Q: The target is a bacterial Dabb family protein: MFRHCVMFKWADDASDEAKAAVAAGLDELAKMDCVGSFKHGADAGLRDDNYDYVAVADFDSIAAYRTYATDPGHLEMIANVIRPAISSRVAVQYHYDG

The starting nanobody is: QVQLQESGGGLVQAGGSLRLSCTTSGFTSKFYRNSWFRQAPGEEREFVGAIIAAVGLTDYADSVKGRFTISRDNAKNTFYLQMNSLKTEDTAVYYCARSRYVDGGDRPTVWGQGTQVTVSS

Folding the sequences together gives this model.
Amino acid sequence: MFRHCVMFKWADDASDEAKAAVAAGLDELAKMDCVGSFKHGADAGLRDDNYDYVAVADFDSIAAYRTYATDPGHLEMIANVIRPAISSRVAVQYHYDG
Amino acid sequence: QVQLQESGGGLVQAGGSLRLSCTTSGFTSKFYRNSWFRQAPGEEREFVGAIIAAVGLTDYADSVKGRFTISRDNAKNTFYLQMNSLKTEDTAVYYCARSRYVDGGDRPTVWGQGTQVTVSS
């Protein structure tokens, strides 16, 4: 199993509509056949130094992840929806026994 | 290959309404940014508004906020510009475009052929 974790900080000028569009866009990406489990959500607000939002996607293989990562829809979602709404992004990707 | 075709232009009295259509083909995803621009004689093309079909996120120029609305019909591969409370300064050739959001602005990558809107006093 392969897990892709990404965390965002919202841009200071990101509207509530832009943030909602990121969440809706992630729901659309989760429908892709190459994606297994796909979870996302806002930070619970327990620490001031936390990032703001997380997405965690699971794949059966790195090959399935590569299909997702190079998908034109995924790339357009990043460029047009995510990138304008965020100021920072960090990611970790790892194998696990599923 | 991406193609766009505008329709619905014409002559309308000030205060009236008009709906433009843009039919699209060759798009590979639903996260594309569809935009409207307009160009008055002797002017540069100016941004009017945009929609991202998959998420319904819209964006409008200040000059048209509250008067113009962009919507979509995914079954027809068509998006619309509903123009209400039209003013003579809205007279222009209106273009639909596929665009990207780059450097805080809308950057068209493919243009339609344009449709004339004339608002008479």

Where do they meet?

A: On a helical surface of the target. Numbering sequentially along each chain, the binder's Phe31 in CDR1 nestles among target Gly25, Glu28, Leu29, Gly73, Glu76 and Met77. Binder Lys30 and Arg98 form salt bridges to target Glu28 and Glu76 respectively, and CDR2 adds nonpolar contacts. All structures and binding effects here are computed, not measured.

Q: What is your verdict on a binder with asparagine in place of Ser29 and alanine in place of Arg33?

A: Very unfavourable; predicted binding drops sharply. In CDR1, Ser29 grazes target Pro72, Gly73 and Glu76, and Arg33 grazes target Asn80. The variant has no reliable placement, which such light contacts do not explain.

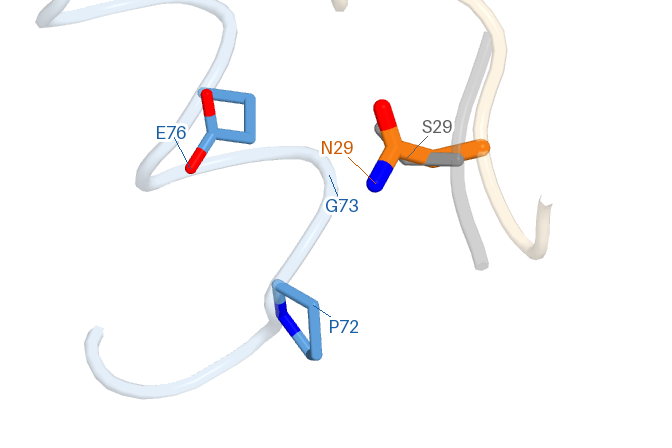
Asparagine (orange) in place of Ser29 (gray), with target Pro72, Gly73 and Glu76 (blue). These views use one predicted model apiece and draw its polar contacts as dashes; the description keeps to bonds found in a majority of the models.

Q: Is the binder better with tyrosine in place of Thr28, serine for Phe31 and tyrosine for Arg33?

A: No, predicted far worse, with no dependable docking. Thr28 has no stable contact to lose, so removing the well-packed Phe31 ring is a likelier cause.

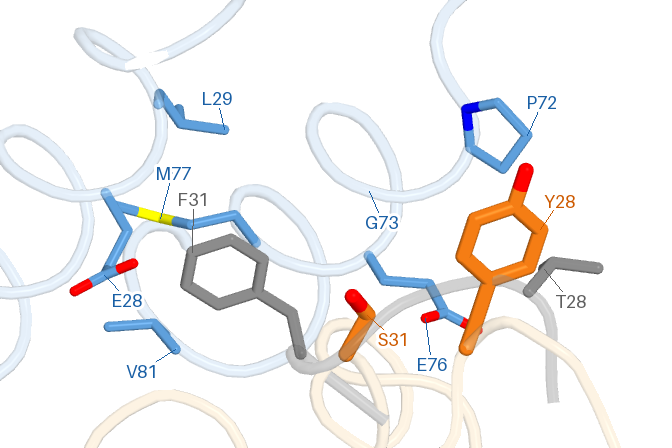
Serine for Phe31 and tyrosine for Thr28, overlaid on the parent pose, with target Leu29 and Met77.

Q: Will threonine in place of Ser29, lysine for Phe31 and phenylalanine for Leu57 engage the target more strongly?

A: No, far less strongly in the prediction, and the pose is uncertain. Lysine probably fits poorly where the ring meets nonpolar target Leu29 and Met77. Leu57's packing against target Glu17 and Ala21 may also suffer.

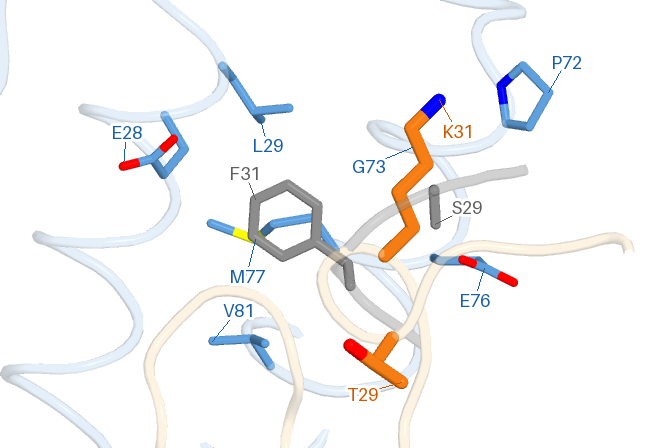
Lysine for Phe31 and threonine for Ser29, overlaid on the parent pose, with target Glu76 and Met77.

Q: What happens with lysine in place of Ser29, serine for Phe31 and tryptophan for Val55?

A: Predicted binding decreases greatly, leaving no convincing complex. The Phe31 ring is gone again, and tryptophan may crowd target Ala21 and Ala24, where valine rests.

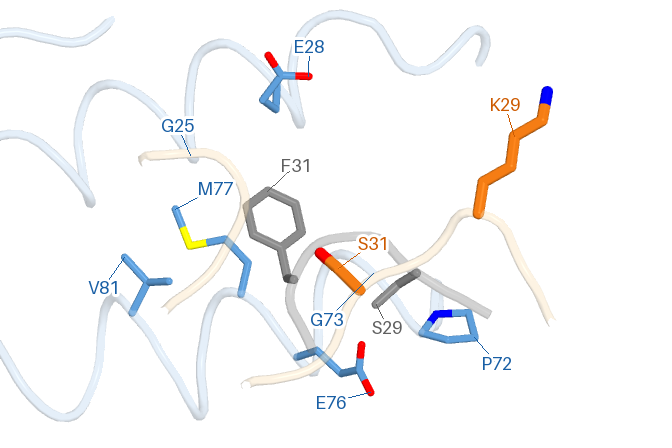
Serine for Phe31 and lysine for Ser29, overlaid on the parent pose, with target Glu28 and Glu76.

Q: Does valine in place of Ile52, with tryptophan for Arg100 and valine for Arg107, bind more strongly?

A: Yes, much more strongly as modelled, and this becomes the parent sequence. In CDR3, Arg100 only brushes target Ala79 and Asn80, whereas tryptophan lies against Leu75, Glu76 and Ala79, plausibly burying more of that helix. Val52 keeps target Val81 but loses Asn80, and position 107 makes no lasting contact.

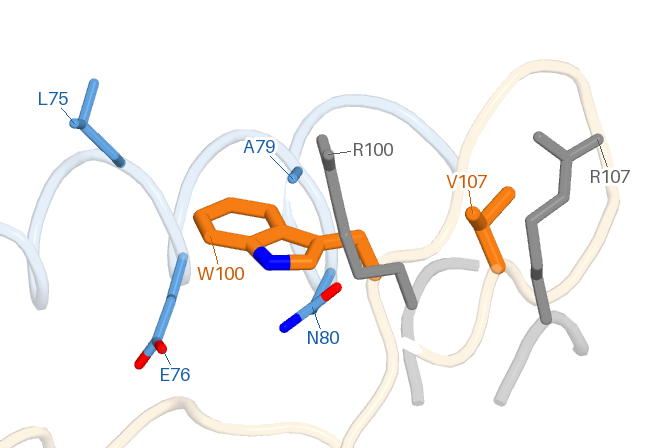
Tryptophan for Arg100 and valine for Arg107, with target Leu75, Glu76 and Ala79.

Q: Characterise glutamine in place of Phe31, threonine for Val55 and valine for Tyr101.

A: Severely impaired predicted binding, without a trustworthy pose. Two nonpolar contacts turn polar, and the side chain against target Pro84 shrinks; any of these could contribute.

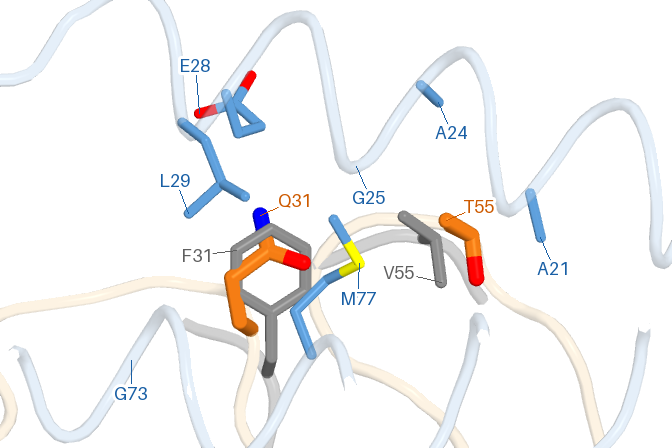
Glutamine for Phe31 and threonine for Val55, with target Ala21, Ala24, Leu29 and Met77.

Q: How do you judge isoleucine in place of Val52 and arginine for Trp100?

A: Unfavourable; predicted binding goes down. Isoleucine regains target Asn80, but arginine merely skims the helix that tryptophan covers, and binder Tyr32 loses its backbone hydrogen bond to target Glu76.

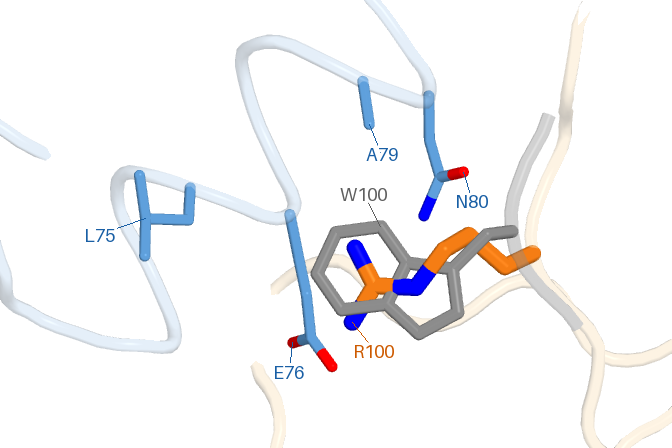
Arginine for Trp100, with target Leu75, Glu76 and Ala79.

Q: Is isoleucine in place of Val52, with glycine for Ala53 and leucine for Asp106, a better binder?

A: No, predicted much worse, with no settled placement. Only Val52 has a steady contact, with target Val81. Glycine might loosen CDR2, but the contacts leave this unexplained.

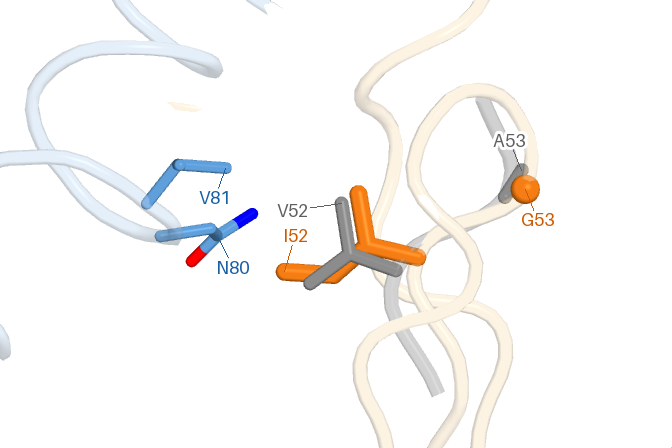
Isoleucine for Val52 and glycine for Ala53, with target Asn80 and Val81.

Q: Will histidine in place of Tyr32 and glycine for Arg98 strengthen engagement?

A: No, it is expected to weaken greatly, and the docking is unreliable. Both original residues hold target Glu76, Tyr32 by a backbone hydrogen bond and Arg98 by a salt bridge that glycine cannot make.

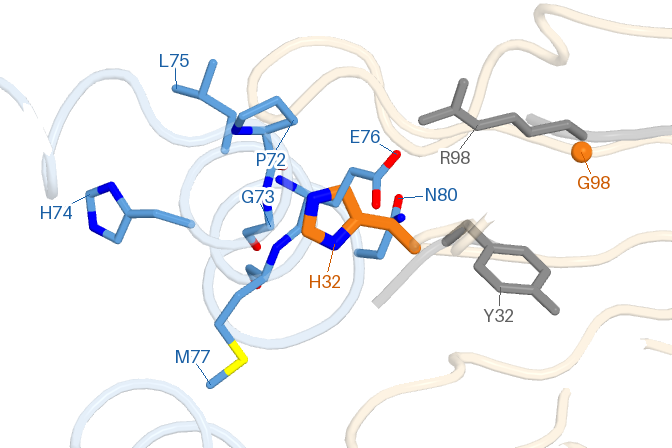
Histidine for Tyr32 and glycine for Arg98, overlaid on the parent pose, with target Glu76 and Asn80.

Q: What follows from isoleucine in place of Val52 and arginine for both Trp100 and Asp103?

A: Predicted binding decreases. Tryptophan's packing gives way to a faint touch on target Asn80, a residue that binder Ile52 gains and Arg33 loses. Position 103 has no steady partner either way.

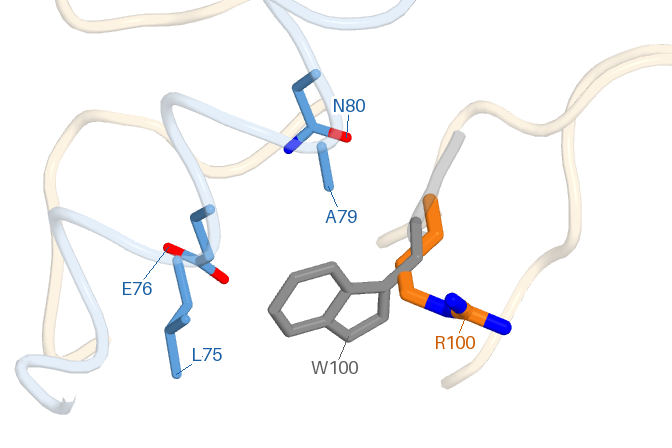
Arginine for Trp100, with target Leu75, Ala79 and Asn80.

Q: Does isoleucine in place of Tyr101, with arginine for Gly105, bind more strongly?

A: Yes, it is predicted to, and it becomes the parent sequence. Isoleucine keeps the backbone hydrogen bond to target Asn80 and the contact with Pro84, and adds packing against Asn80. Its branched shape may fit more snugly, though Arg105, without a stable contact, could help indirectly.

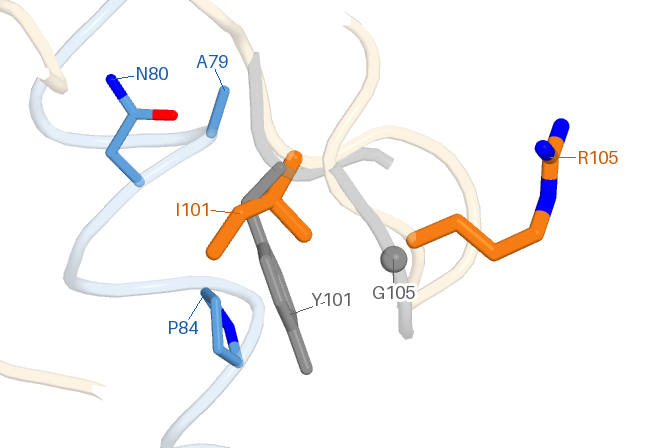
Isoleucine for Tyr101 and arginine for Gly105, with target Asn80 and Pro84.

Q: Characterise leucine in place of Phe31 and phenylalanine for Leu57.

A: Greatly impaired predicted binding. Leu31 reaches only target Glu28, Leu29 and Met77, losing backbone hydrogen bonds to Glu76 and Asn80. Binder Lys30 loses its salt bridge to target Glu28, which binder Ala54 now touches. Position 57 keeps its partners, suggesting that the trouble is at 31, where being nonpolar seems insufficient.

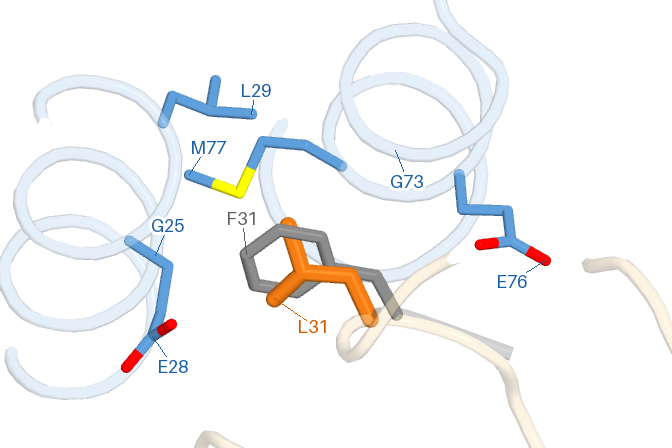
Leucine for Phe31, with target Glu28, Leu29 and Met77.

Q: What is your verdict on phenylalanine in place of Tyr32, leucine for Asn34 and aspartate for Thr109?

A: Favourable; predicted binding goes up, making this the parent sequence. Phe32 retains the backbone hydrogen bond to target Glu76, the other two make no steady contact, and binder Trp100 loses target Leu75. The contacts do not account for the gain.

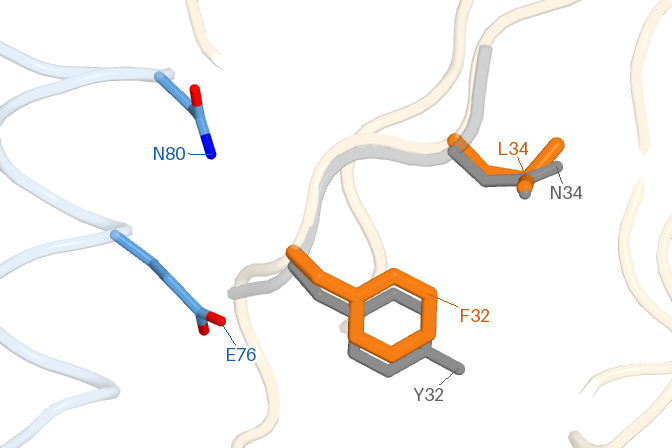
Phenylalanine for Tyr32 and leucine for Asn34, with target Glu76 and Asn80.

Q: Is the binder better with tyrosine in place of both Phe32 and Ile101, and isoleucine for Val52?

A: No, predicted far worse. Both backbone hydrogen bonds survive, while packing against target Asn80 is lost at 101 and gained at 52. These small shifts explain the drop only partly.

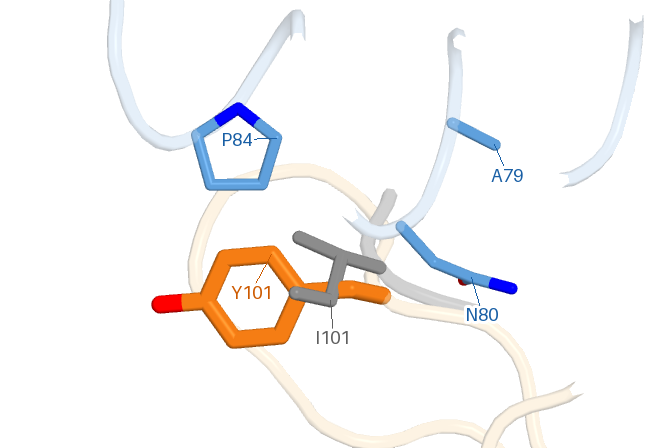
Tyrosine for Ile101, with target Ala79, Asn80 and Pro84.

Q: Will lysine in place of Phe31, glutamine for Val52 and leucine for Ser99 engage more strongly?

A: No, far less strongly as modelled, with no credible pose. Val52 and Ser99 only skirt the target around Asn80, so trading the Phe31 ring for a charge is the main suspect.

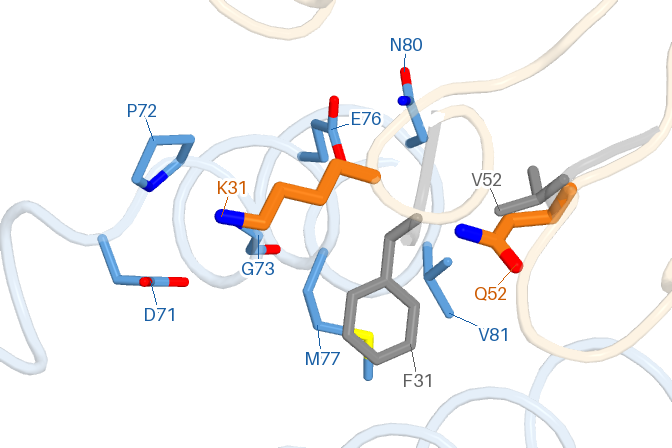
Lysine for Phe31 and glutamine for Val52, overlaid on the parent pose, with target Met77 and Val81.

Q: What happens with glycine in place of Phe32 and tyrosine for Ile101?

A: Predicted binding decreases sharply. Gly32 keeps its backbone bond to target Glu76, but binder Phe31 loses its own. Binder Ser29, Leu57 and position 101 lose packing against target Pro72, Ala18 and Asn80 respectively. Binder Arg98 and Trp100 regain target Glu76 and Leu75, apparently too little to compensate. The ring at 32 may brace CDR1.

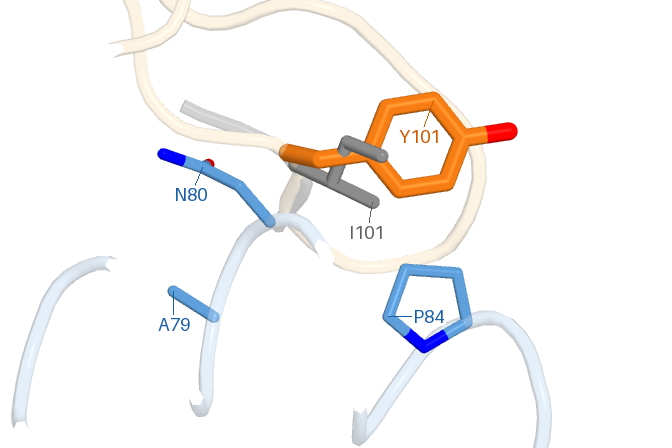
Tyrosine for Ile101, with target Asn80 and Pro84.

Q: Does asparagine in place of Arg33, with arginine for Trp100 and tyrosine for Ile101, bind more strongly?

A: No, much more weakly by prediction, and its placement is doubtful. The original residues together cover target Glu76, Ala79, Asn80 and Pro84, so the hold on that stretch probably weakens at several points.

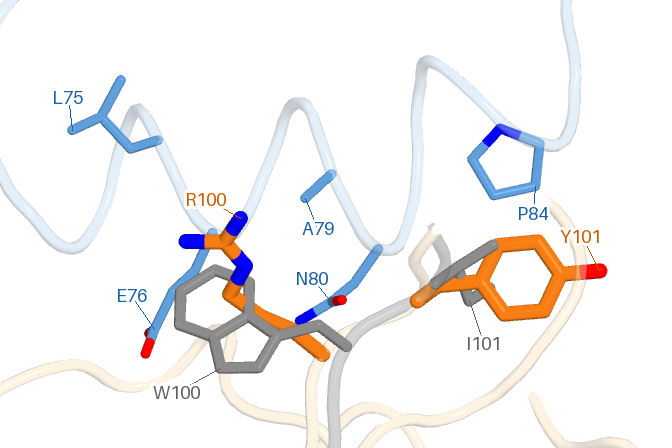
Tyrosine for Ile101 and arginine for Trp100, with target Glu76, Ala79, Asn80 and Pro84.

Q: Characterise lysine in place of both Ser29 and Phe32, with isoleucine for Val55.

A: Badly impaired predicted binding, with no reliable complex. In the parent sequence, Ser29 rests against target Pro72 and, like the Phe32 backbone, hydrogen-bonds to target Glu76. Long lysines may not fit despite their complementary charge, and isoleucine may crowd target Ala21 and Ala24.

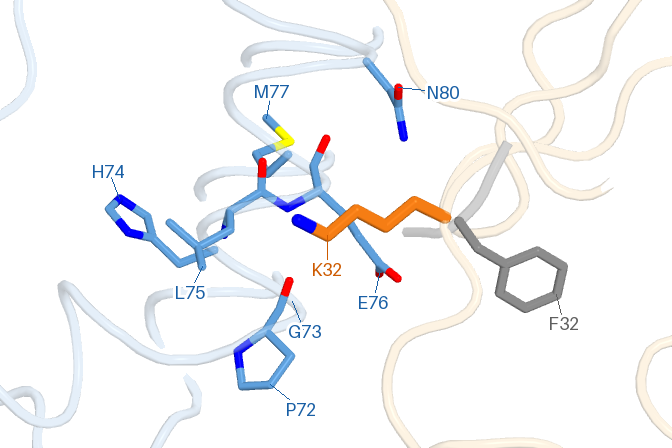
Lysine for Phe32, overlaid on the parent pose, with target Pro72 and Glu76.

Q: Which design is best overall?

A: The one carrying Phe32, Leu34, Val52, Trp100, Ile101, Arg105, Val107 and Asp109, with a confidently modelled interface and far better predicted binding than the start: QVQLQESGGGLVQAGGSLRLSCTTSGFTSKFFRLSWFRQAPGEEREFVGAIVAAVGLTDYADSVKGRFTISRDNAKNTFYLQMNSLKTEDTAVYYCARSWIVDGRDVPDVWGQGTQVTVSS

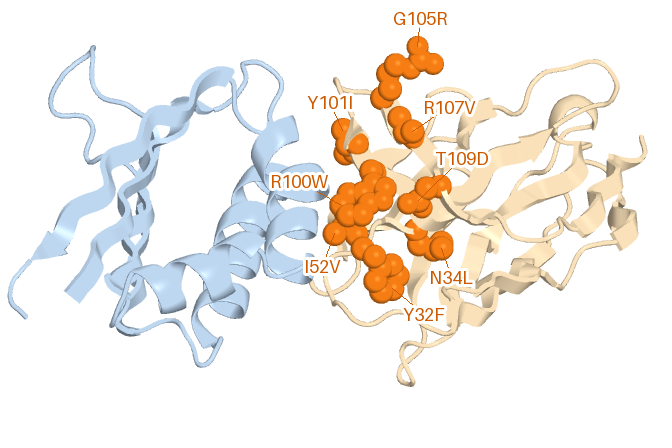
The final complex, with the target pale blue, the binder pale orange and mutated side chains as orange spheres.

Q: What does this target want from a binder?

A: The predictions favour nonpolar packing along its helices: phenylalanine at 31 against target Leu29 and Met77, tryptophan at 100 over target Glu76 and Ala79, isoleucine at 101 against target Asn80 and Pro84, and aliphatic residues at 55 and 57 around target Ala21. Polar anchors complete the interface, with Lys30 pairing with target Glu28, a small Ser29 bonding to target Glu76, and backbone hydrogen bonds reaching target Glu76 and Asn80.

They also favour keeping phenylalanine at 32 and arginine at 33, and avoiding smaller or charged residues at 31 and 32, or a return to arginine at 100 or tyrosine at 101. Since every variant combines mutations, each single-position preference remains an inference.